Minibinder mutants against Acidaminococcus intestini single-stranded DNA-binding protein

The target is single-stranded DNA-binding protein from Acidaminococcus intestini.

Target sequence: MNNVNLMGRLTRDPEARTTQSGQSVASFTLAVDRSTKGPKGEKETDFINCVAFGKTAEVVCTYVSKGQRLIVQGRIQTGSYTDKNGNKRYTTNISVSTVEFVEKKERHDQSPMDSFGDGRAKSSWEAQPMQFDEEVPF

Starting binder sequence: NFFFPPPPPSSSSERLDRLLQFLIVLLNALRDAEDEDEELRREIEEMVEEIREEVRALLREEGGEEVEVEVKNEDGEYDYVIRITP

Predicted complex (target, then binder):
Amino acid sequence: MNNVNLMGRLTRDPEARTTQSGQSVASFTLAVDRSTKGPKGEKETDFINCVAFGKTAEVVCTYVSKGQRLIVQGRIQTGSYTDKNGNKRYTTNISVSTVEFVEKKERHDQSPMDSFGDGRAKSSWEAQPMQFDEEVPF
Amino acid sequence: NFFFPPPPPSSSSERLDRLLQFLIVLLNALRDAEDEDEELRREIEEMVEEIREEVRALLREEGGEEVEVEVKNEDGEYDYVIRITP
Repeated sequence: MNNVNLMGRLTRDPEARTTQSGQSVASFTLAVDRSTKGPKGEKETDFINCVAFGKTAEVVCTYVSKGQRLIVQGRIQTGSYTDKNGNKRYTTNISVSTVEFVEKKERHDQSPMDSFGDGRAKSSWEAQPMQFDEEVPF
Repeated sequence: NFFFPPPPPSSSSERLDRLLQFLIVLLNALRDAEDEDEELRREIEEMVEEIREEVRALLREEGGEEVEVEVKNEDGEYDYVIRITP
């Protein structure tokens, strides 16, 4: 049995690919806080690579962005490859079967905050608001 | 300042790694796809071929050597081994 249930926040906007045959694939990383409030680590976070296909991928890419919480259910998958330098690298990710959205407790708080005042202070007026890269110099 | 400063020096190397990692994702999905879901399997296979061609193009552009991608089943045996040459 291989089944994983995780809740975390996306570290970046999901990366999406769509082929000419119409298959959608979404890749994203969840930051999952450990519950270890132990004497040494107050905050430890695991970064879990996730992938979704088809309708699930479309839902994630449409409705979820950097910093938002998501619940995923899926399975662990592994593989390896040789990199350009001949070194073997091992990969681990979660193949997502289902997603659930985490509803914020207070929508009013979320709604006003959702704007960030961003209706006015949107940095996007002169820059493309939809950046798929994490950083634009300037 | 331009929207795009000179590309990051390692972009092609990182790009190759990302493509290979994505290929592993696709192969795992192909292994897990139900036999009766032929449309899904076909779509995954098409994407695999697209990624293989992207990898091959990068290898030719960078003068790289053969790369290999492996996906193992639950018993530790390989379900897929793909070699890509420039």

All structures and binding effects here are a computer model's plausible guesses, and none has been measured.

Predicted affinity with phenylalanine in place of the binder's Pro5 stands below that of the parent sequence, the best design so far. Neither residue holds a steady contact from this N-terminal loop. The binder shifts, however: Phe22 and Leu40 gain packing, while Ile24 leaves target Ser80 and Asn28 loses its hydrogen bond to the backbone of target Thr78. Those losses may outweigh the gains.

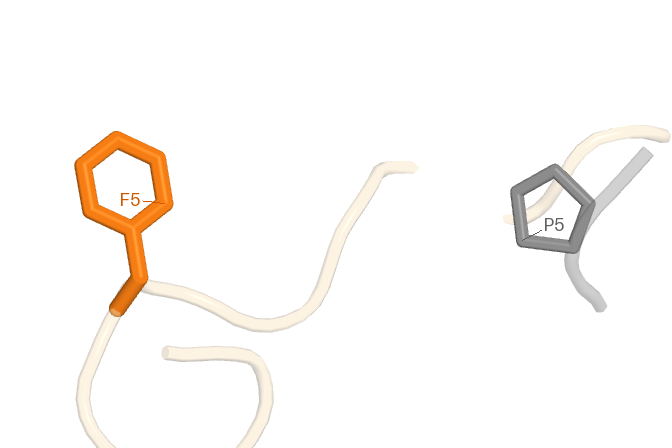
Phenylalanine in place of Pro5, with the old binder overlaid on the new pose and no target residue near enough to draw; close-ups show old side chains in gray, new ones in orange and target residues in blue. The close-ups each come from a single predicted structure, whose polar contacts are dashed; the description keeps to bonds found in a majority of the models.

With glutamine in place of Glu50, the modelled complex seems about as tightly bound. On the binder's second helix, the glutamate only grazes target Gln20, and after a change of pose the glutamine only grazes target Arg17. The charge appears to matter little at so marginal a position, and the parent sequence stays.

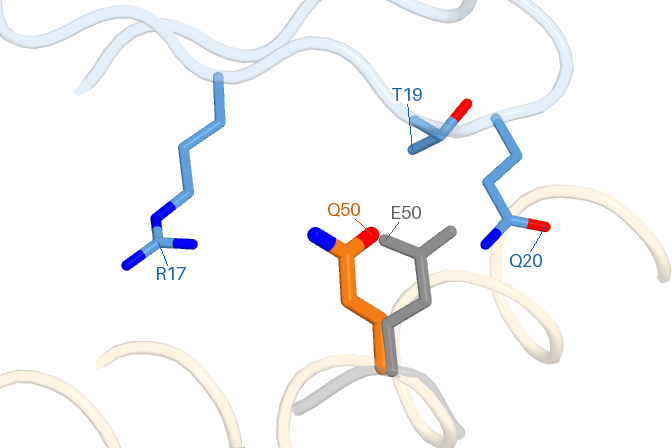
Glutamine in place of Glu50, with target Arg17, Thr19 and Gln20.

Predicted affinity after putting leucine in place of Phe3 is essentially unchanged. Neither side chain settles on the target from this loop position. The pose moves and the backbone of binder Pro6 gains a hydrogen bond to target Arg12, but the mutation is not kept.

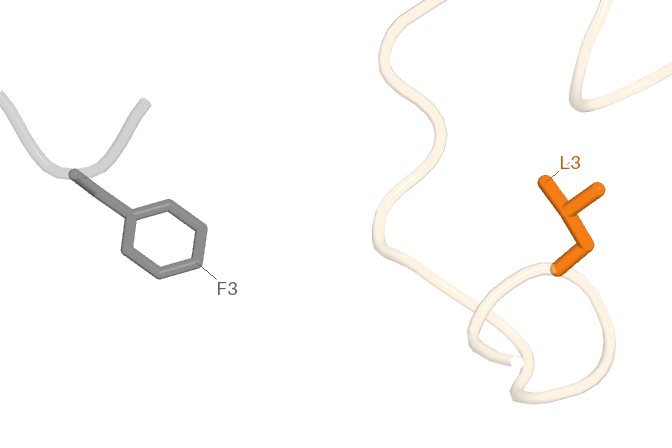
Leucine in place of Phe3, with the old binder overlaid on the new pose and no target residue in range.

It would seem that asparagine in place of Ile24 leaves predicted affinity lower. From the first helix, isoleucine packs against target Gly79, Ser80, Tyr81 and Thr91. Asparagine trades this for a hydrogen bond to target Asn93, and in the altered pose binder Asn28 loses its hold on target Gln77 and Thr78, though some packing appears elsewhere. A branched hydrocarbon probably covers this strand surface better than a small amide can.

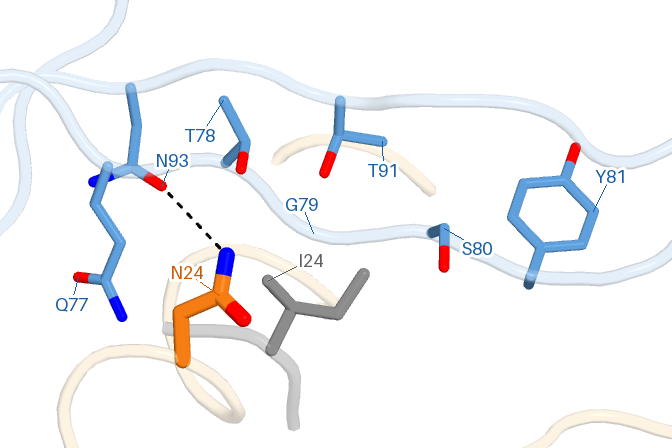
Asparagine in place of Ile24, with target Gln77 through Tyr81, Thr91 and Asn93.

Computed affinity with tyrosine in place of Arg41 stands above that of the parent sequence. Neither residue makes a lasting target contact from the second helix. The binder repositions and its Leu40 comes to rest on target Gln23, so the benefit may be indirect, although the contacts do not really explain it. This mutant becomes the parent sequence.

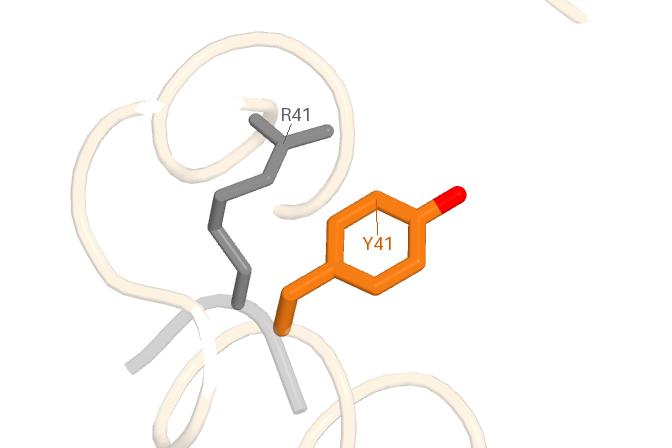
Tyrosine in place of Arg41, with no target residue close enough to show.

With aspartate in place of Phe22 and glutamine in place of Glu46, the predicted complex seems about as tightly bound. Phe22, on the first helix, packs against target Arg17 and Val25, and Glu46, on the second, against target Gln20. Neither replacement keeps a steady contact. As the pose changes, binder Arg18 loses both its salt bridge to target Glu15 and its unfavorable closeness to target Arg12. The contacts leave it unclear why so much lost packing is tolerated. Neither mutation is retained.

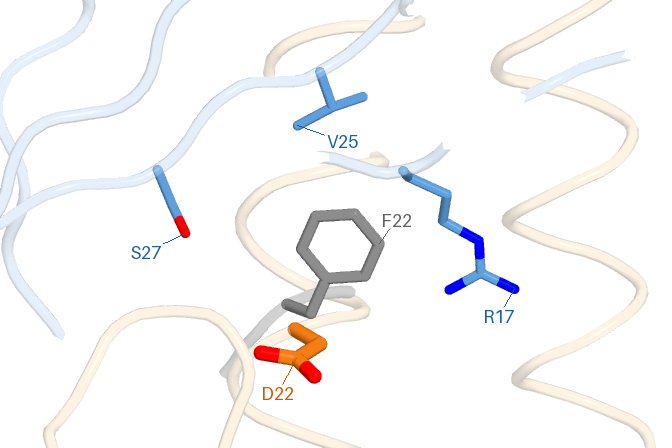
Aspartate in place of Phe22, with target Arg17, Val25 and Ser27.

Modelled affinity after putting lysine in place of Phe4 is about the same. The phenylalanine has no stable contact in this parent sequence, and the lysine just brushes target Phe47. Nearby in the loop, Pro5 gains packing on that same ring and Pro6 a backbone hydrogen bond to target Arg12. These bring no evident advantage, and Phe4 stays.

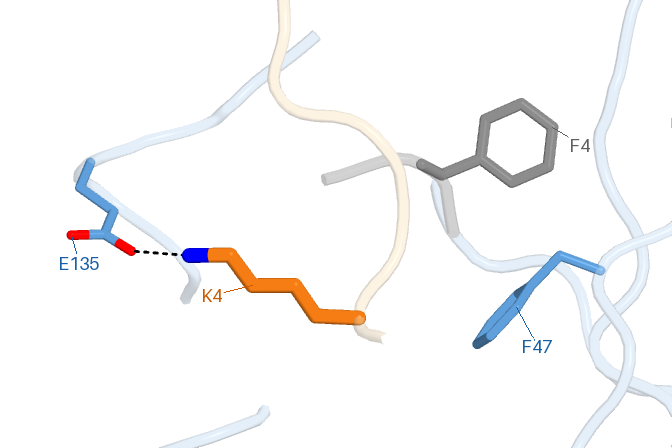
Lysine in place of Phe4, with target Phe47 and Glu135 and the old binder overlaid on the new pose.

It would seem that glutamate in place of Asp17, together with valine in place of Glu68, leaves computed affinity lower. On the first helix, position 17 goes from packing on target Tyr81 to hydrogen bonding with it, while binder Gln21 loses its own bond to that tyrosine as the pose shifts. On the binder's first strand, Val68 preserves the backbone pairing with target Thr82 but lacks a further hydrogen bond that Glu68 makes there. Either mutation could be responsible.

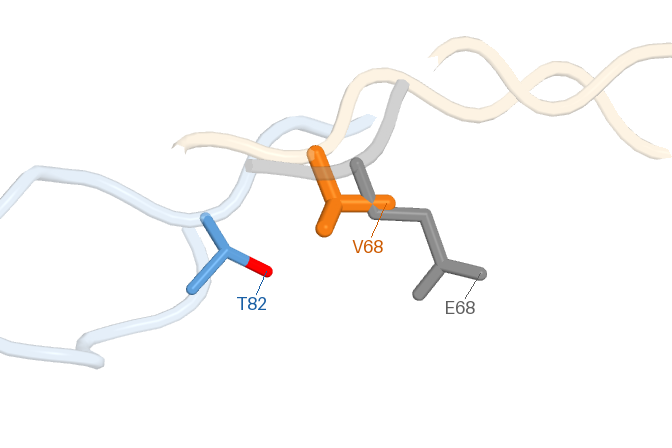
Valine in place of Glu68, with target Thr82.

Predicted affinity with tyrosine in place of the binder's Val25 stands far below that of the parent sequence. The valine, in the first helix, packs on target Val51 and Phe53. Tyrosine keeps Val51 but exchanges Phe53 for Ser95, and the binder is displaced: its Gln21 and Ile24 both leave target Tyr81, with Gln21 turning to target Asn49, Thr91 and Asn93. The ring is probably too bulky to let the helix sit as before.

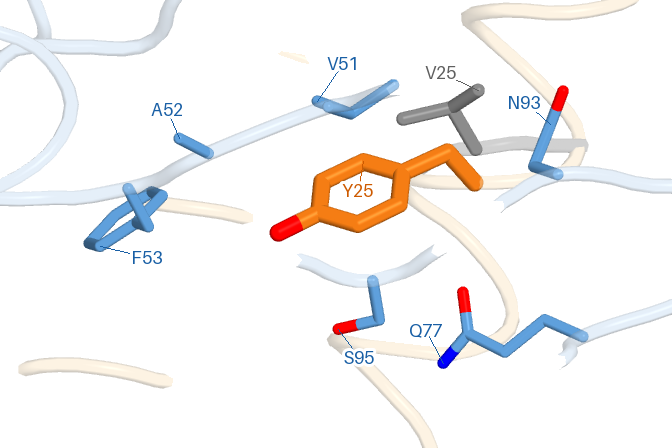
Tyrosine in place of binder Val25, with target Val51, Ala52, Phe53, Gln77, Asn93 and Ser95.

With valine in place of Pro6 and tryptophan in place of Arg31, the modelled complex seems much more loosely bound. Pro6, in the N-terminal loop, only skims target Arg12, and Arg31, on the first helix, lies near the like charge of target Arg75. Neither new residue contacts the target steadily. Removing a repulsion would ordinarily help, so the contacts do not account for this drop, and it cannot be assigned to either mutation.

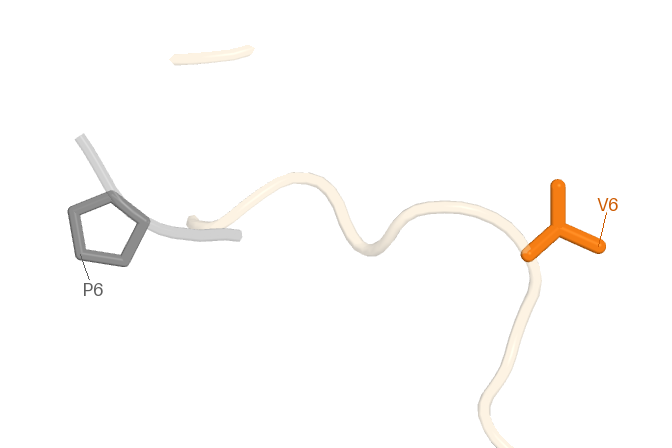
Valine in place of Pro6, with the old binder overlaid on the new pose and no target residue nearby.

Predicted affinity after putting methionine in place of Phe3 is effectively unchanged. In the current parent sequence Phe3 rests on target Phe47. Methionine gives up that contact, and binder Glu46 also comes off target Gln20. The aromatic pairing appears dispensable, though the parent sequence is kept.

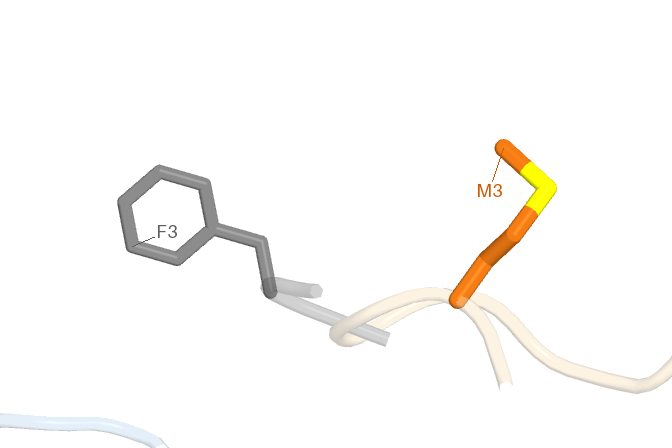
Methionine in place of Phe3, with the old binder overlaid on the new pose and no target residue within drawing distance.

It would seem that tyrosine in place of Asn28, combined with glutamate in place of Ile51, leaves predicted affinity far lower. Tyr28, on the first helix, preserves the packing on target Gln77 and the hydrogen bond to the target's Thr78 backbone, and also packs on Thr78. On the second helix, position 51 swaps packing on target Arg17 for a salt bridge to it. Yet the pose shifts, binder Ile24 leaves target Tyr81, and binder Asp32 loses its hydrogen bond to target Gln77. Added bulk or a partly buried charge could be the cause, but the two are not tested separately.

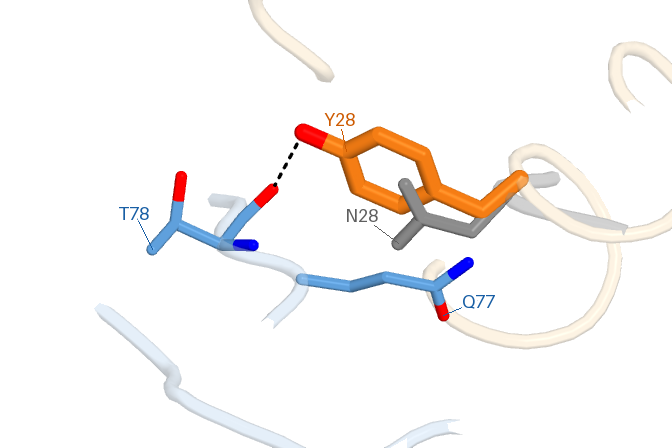
Tyrosine in place of Asn28, with target Gln77 and Thr78 and the old binder overlaid on the new pose.

Computed affinity with valine in place of Phe2 stands level with that of the parent sequence. Neither residue engages the target consistently from the start of the loop, so the smaller side chain presumably has little to lose. The mutation is set aside.

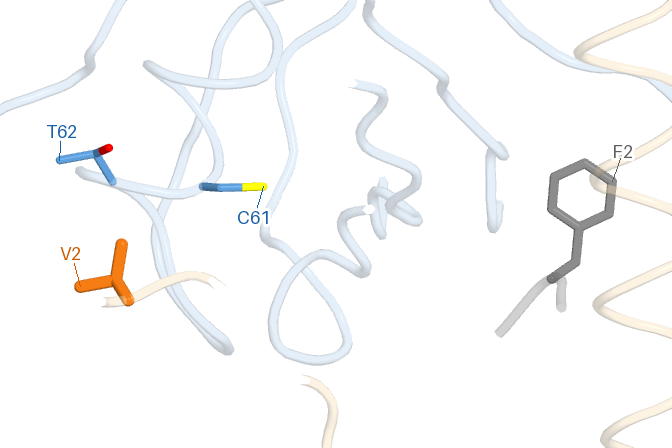
Valine in place of Phe2, with target Cys61 and Thr62 and the old binder overlaid on the new pose.

With alanine in place of the binder's Val25 and aspartate in place of Glu43, the predicted complex seems more tightly bound. Alanine keeps the packing on target Val51 but no longer reaches Phe53. On the second helix, Glu43 packs on target Thr19, Ser21 and Gln23 and hydrogen bonds to Ser21, whereas the shorter aspartate packs on Thr19 and bonds to both Thr19 and Ser21. Binder Phe22 gains packing on target Ser27 and Val51, and binder Gln21 moves from target Tyr81 to Asn49. Closer seating of the first helix, a better match to the target's hydroxyls, or both may explain the gain. Both mutations enter the parent sequence.

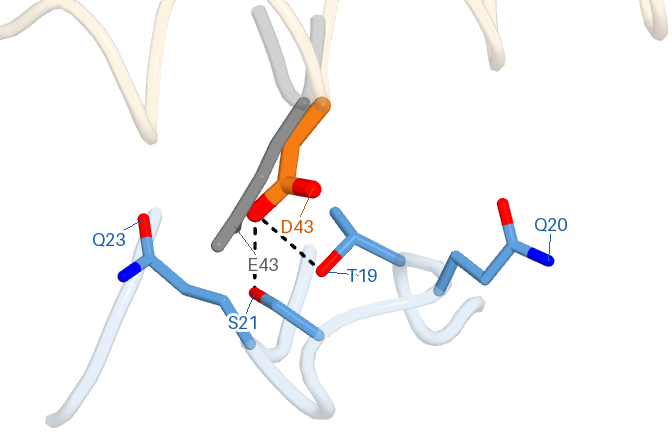
Aspartate in place of Glu43, with target Thr19, Gln20, Ser21 and Gln23.

Modelled affinity after putting aspartate in place of Glu66 is reduced. The glutamate, in the loop before the first strand, makes only glancing contact with target Thr82, and aspartate makes nothing steady. The larger change is in the pose: binder Ile82 replaces Glu68 in backbone pairing with target Thr82, and binder Glu62 loses its salt bridge to target Lys84. The original strand pairing seems the more favorable one.

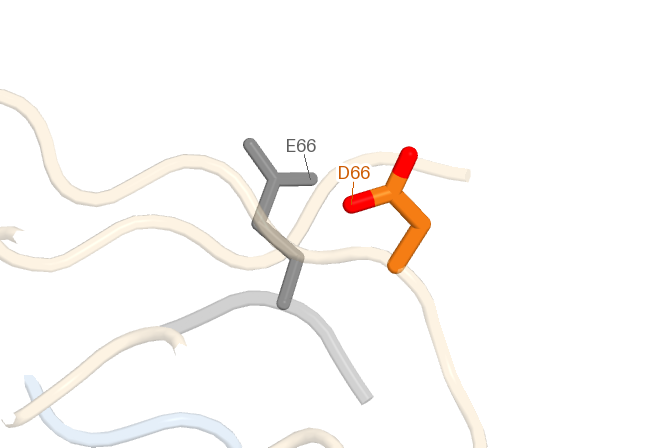
Aspartate in place of Glu66, with the old binder overlaid on the new pose and no target residue in range.

It would seem that serine in place of Glu70 leaves predicted affinity about where it was. From the first strand, serine preserves both the backbone pairing and the additional hydrogen bond with target Ser80, losing only the salt bridge to target Lys88. That charge pair apparently adds little, as is common for pairs exposed to water. Glu70 stays.

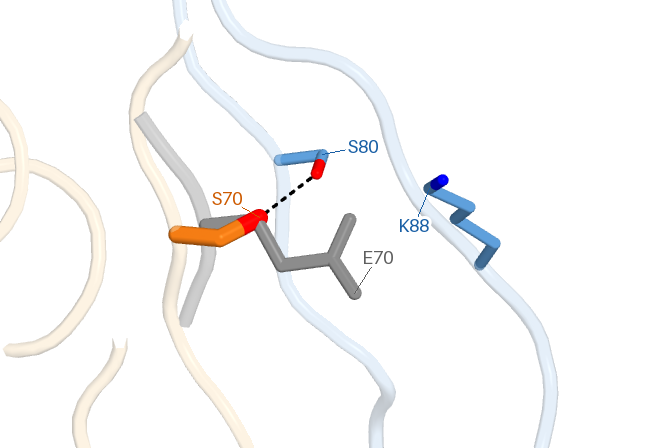
Serine in place of Glu70, with target Ser80 and Lys88.

Predicted affinity with leucine in place of Gln21 stands roughly level with that of the parent sequence. This first-helix position exchanges a hydrogen bond to target Asn49 for packing on target Thr91, while binder Phe22 slips off target Val51. The site seems able to use either a polar or a nonpolar side chain, and glutamine remains.

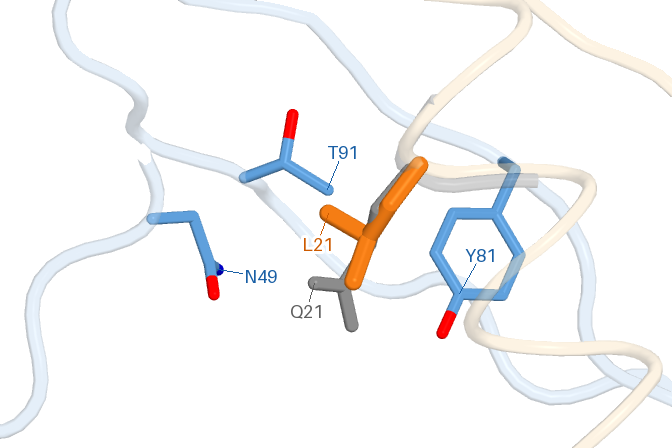
Leucine in place of Gln21, with target Asn49, Tyr81 and Thr91.

With glycine in place of Glu65, the modelled complex seems more tightly bound. Neither residue has a steady target contact, but the neighbors of this loop position gain some: the Glu62 backbone hydrogen bonds to target Lys84, and Val67 packs on target Asp83. Binder Glu68 gives up its extra hydrogen bond to target Thr82. Glycine allows backbone angles that other residues resist, which may help the loop fit against the target. This mutant becomes the parent sequence.

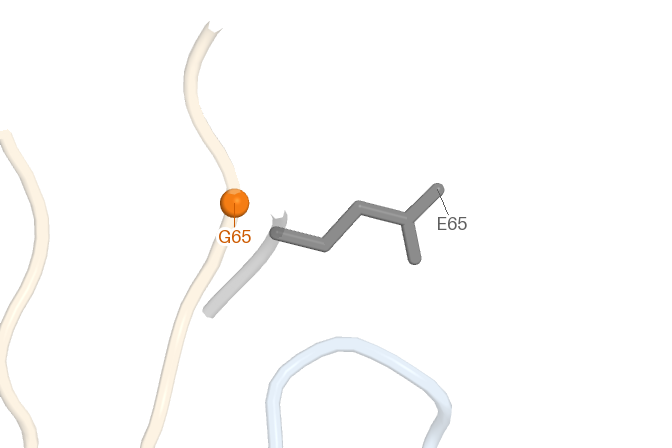
Glycine in place of Glu65, with no target residue close enough to show.

Computed affinity after putting proline in place of Phe4 is much the same. Here Phe4 packs on target Phe47, and proline makes no lasting contact. As at position 3, a ring against Phe47 appears optional. The mutation is not adopted.

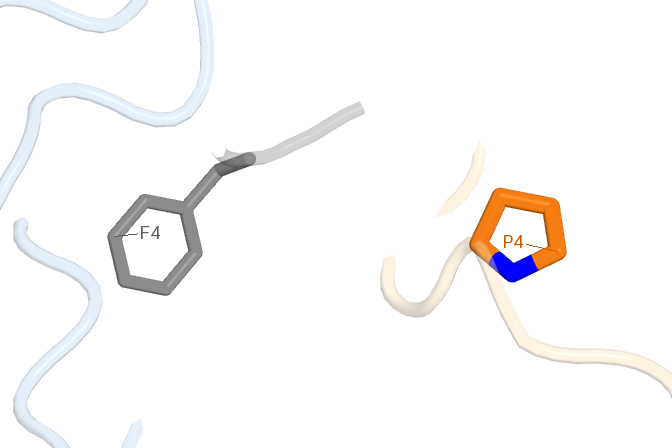
Proline in place of Phe4, with the old binder overlaid on the new pose and no target residue nearby.

The best design overall carries Ala25, Tyr41, Asp43 and Gly65. Its predicted binding is far better than that of the starting binder, and its interface is modelled with confidence.

Final binder sequence: NFFFPPPPPSSSSERLDRLLQFLIALLNALRDAEDEDEELYRDIEEMVEEIREEVRALLREEGGGEVEVEVKNEDGEYDYVIRITP

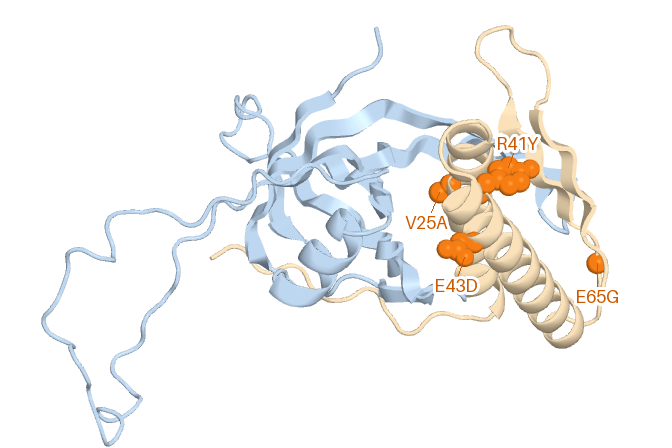
The whole final complex, with the target in pale blue, the binder in pale orange and side chains that differ from the start as orange spheres.

The predictions favor a first helix lying closely on the target's strands. Binder position 24 suits a hydrophobic side chain such as isoleucine against target Gly79 through Tyr81 and Thr91, with binder Asp17 and Leu20 also meeting Tyr81. Position 25 suits something small over target Val51, while binder Leu26, Ala29 and Ile44 cover target Phe53. The polar contacts come from binder Asn28, at target Gln77 and Thr78, and Asp32, at target Arg75 and Gln77, although neither is tested alone.

On the second helix, the favored design offers Asp43 to the hydroxyls of target Thr19 and Ser21, and meets target Arg17 with packing from Met47 and a salt bridge from Glu54. Tyrosine is preferred to arginine at 41 for unclear reasons. Binder positions 68 and 70 pair through their backbones with target Thr82 and Ser80, and glycine at 65 appears to help the preceding loop engage target Asp83 and Lys84. Binder positions 2, 3, 4, 21, 50 and 70 tolerate the replacements tried.

The predictions argue against a small polar residue at 24, a bulky ring at 25, phenylalanine at 5 and aspartate at 66. They also disfavor the pairs Glu17 with Val68, Val6 with Trp31, and Tyr28 with Glu51. A new hydrogen bond or salt bridge is not expected to pay off if the binder loses its established packing or strand pairing along the way.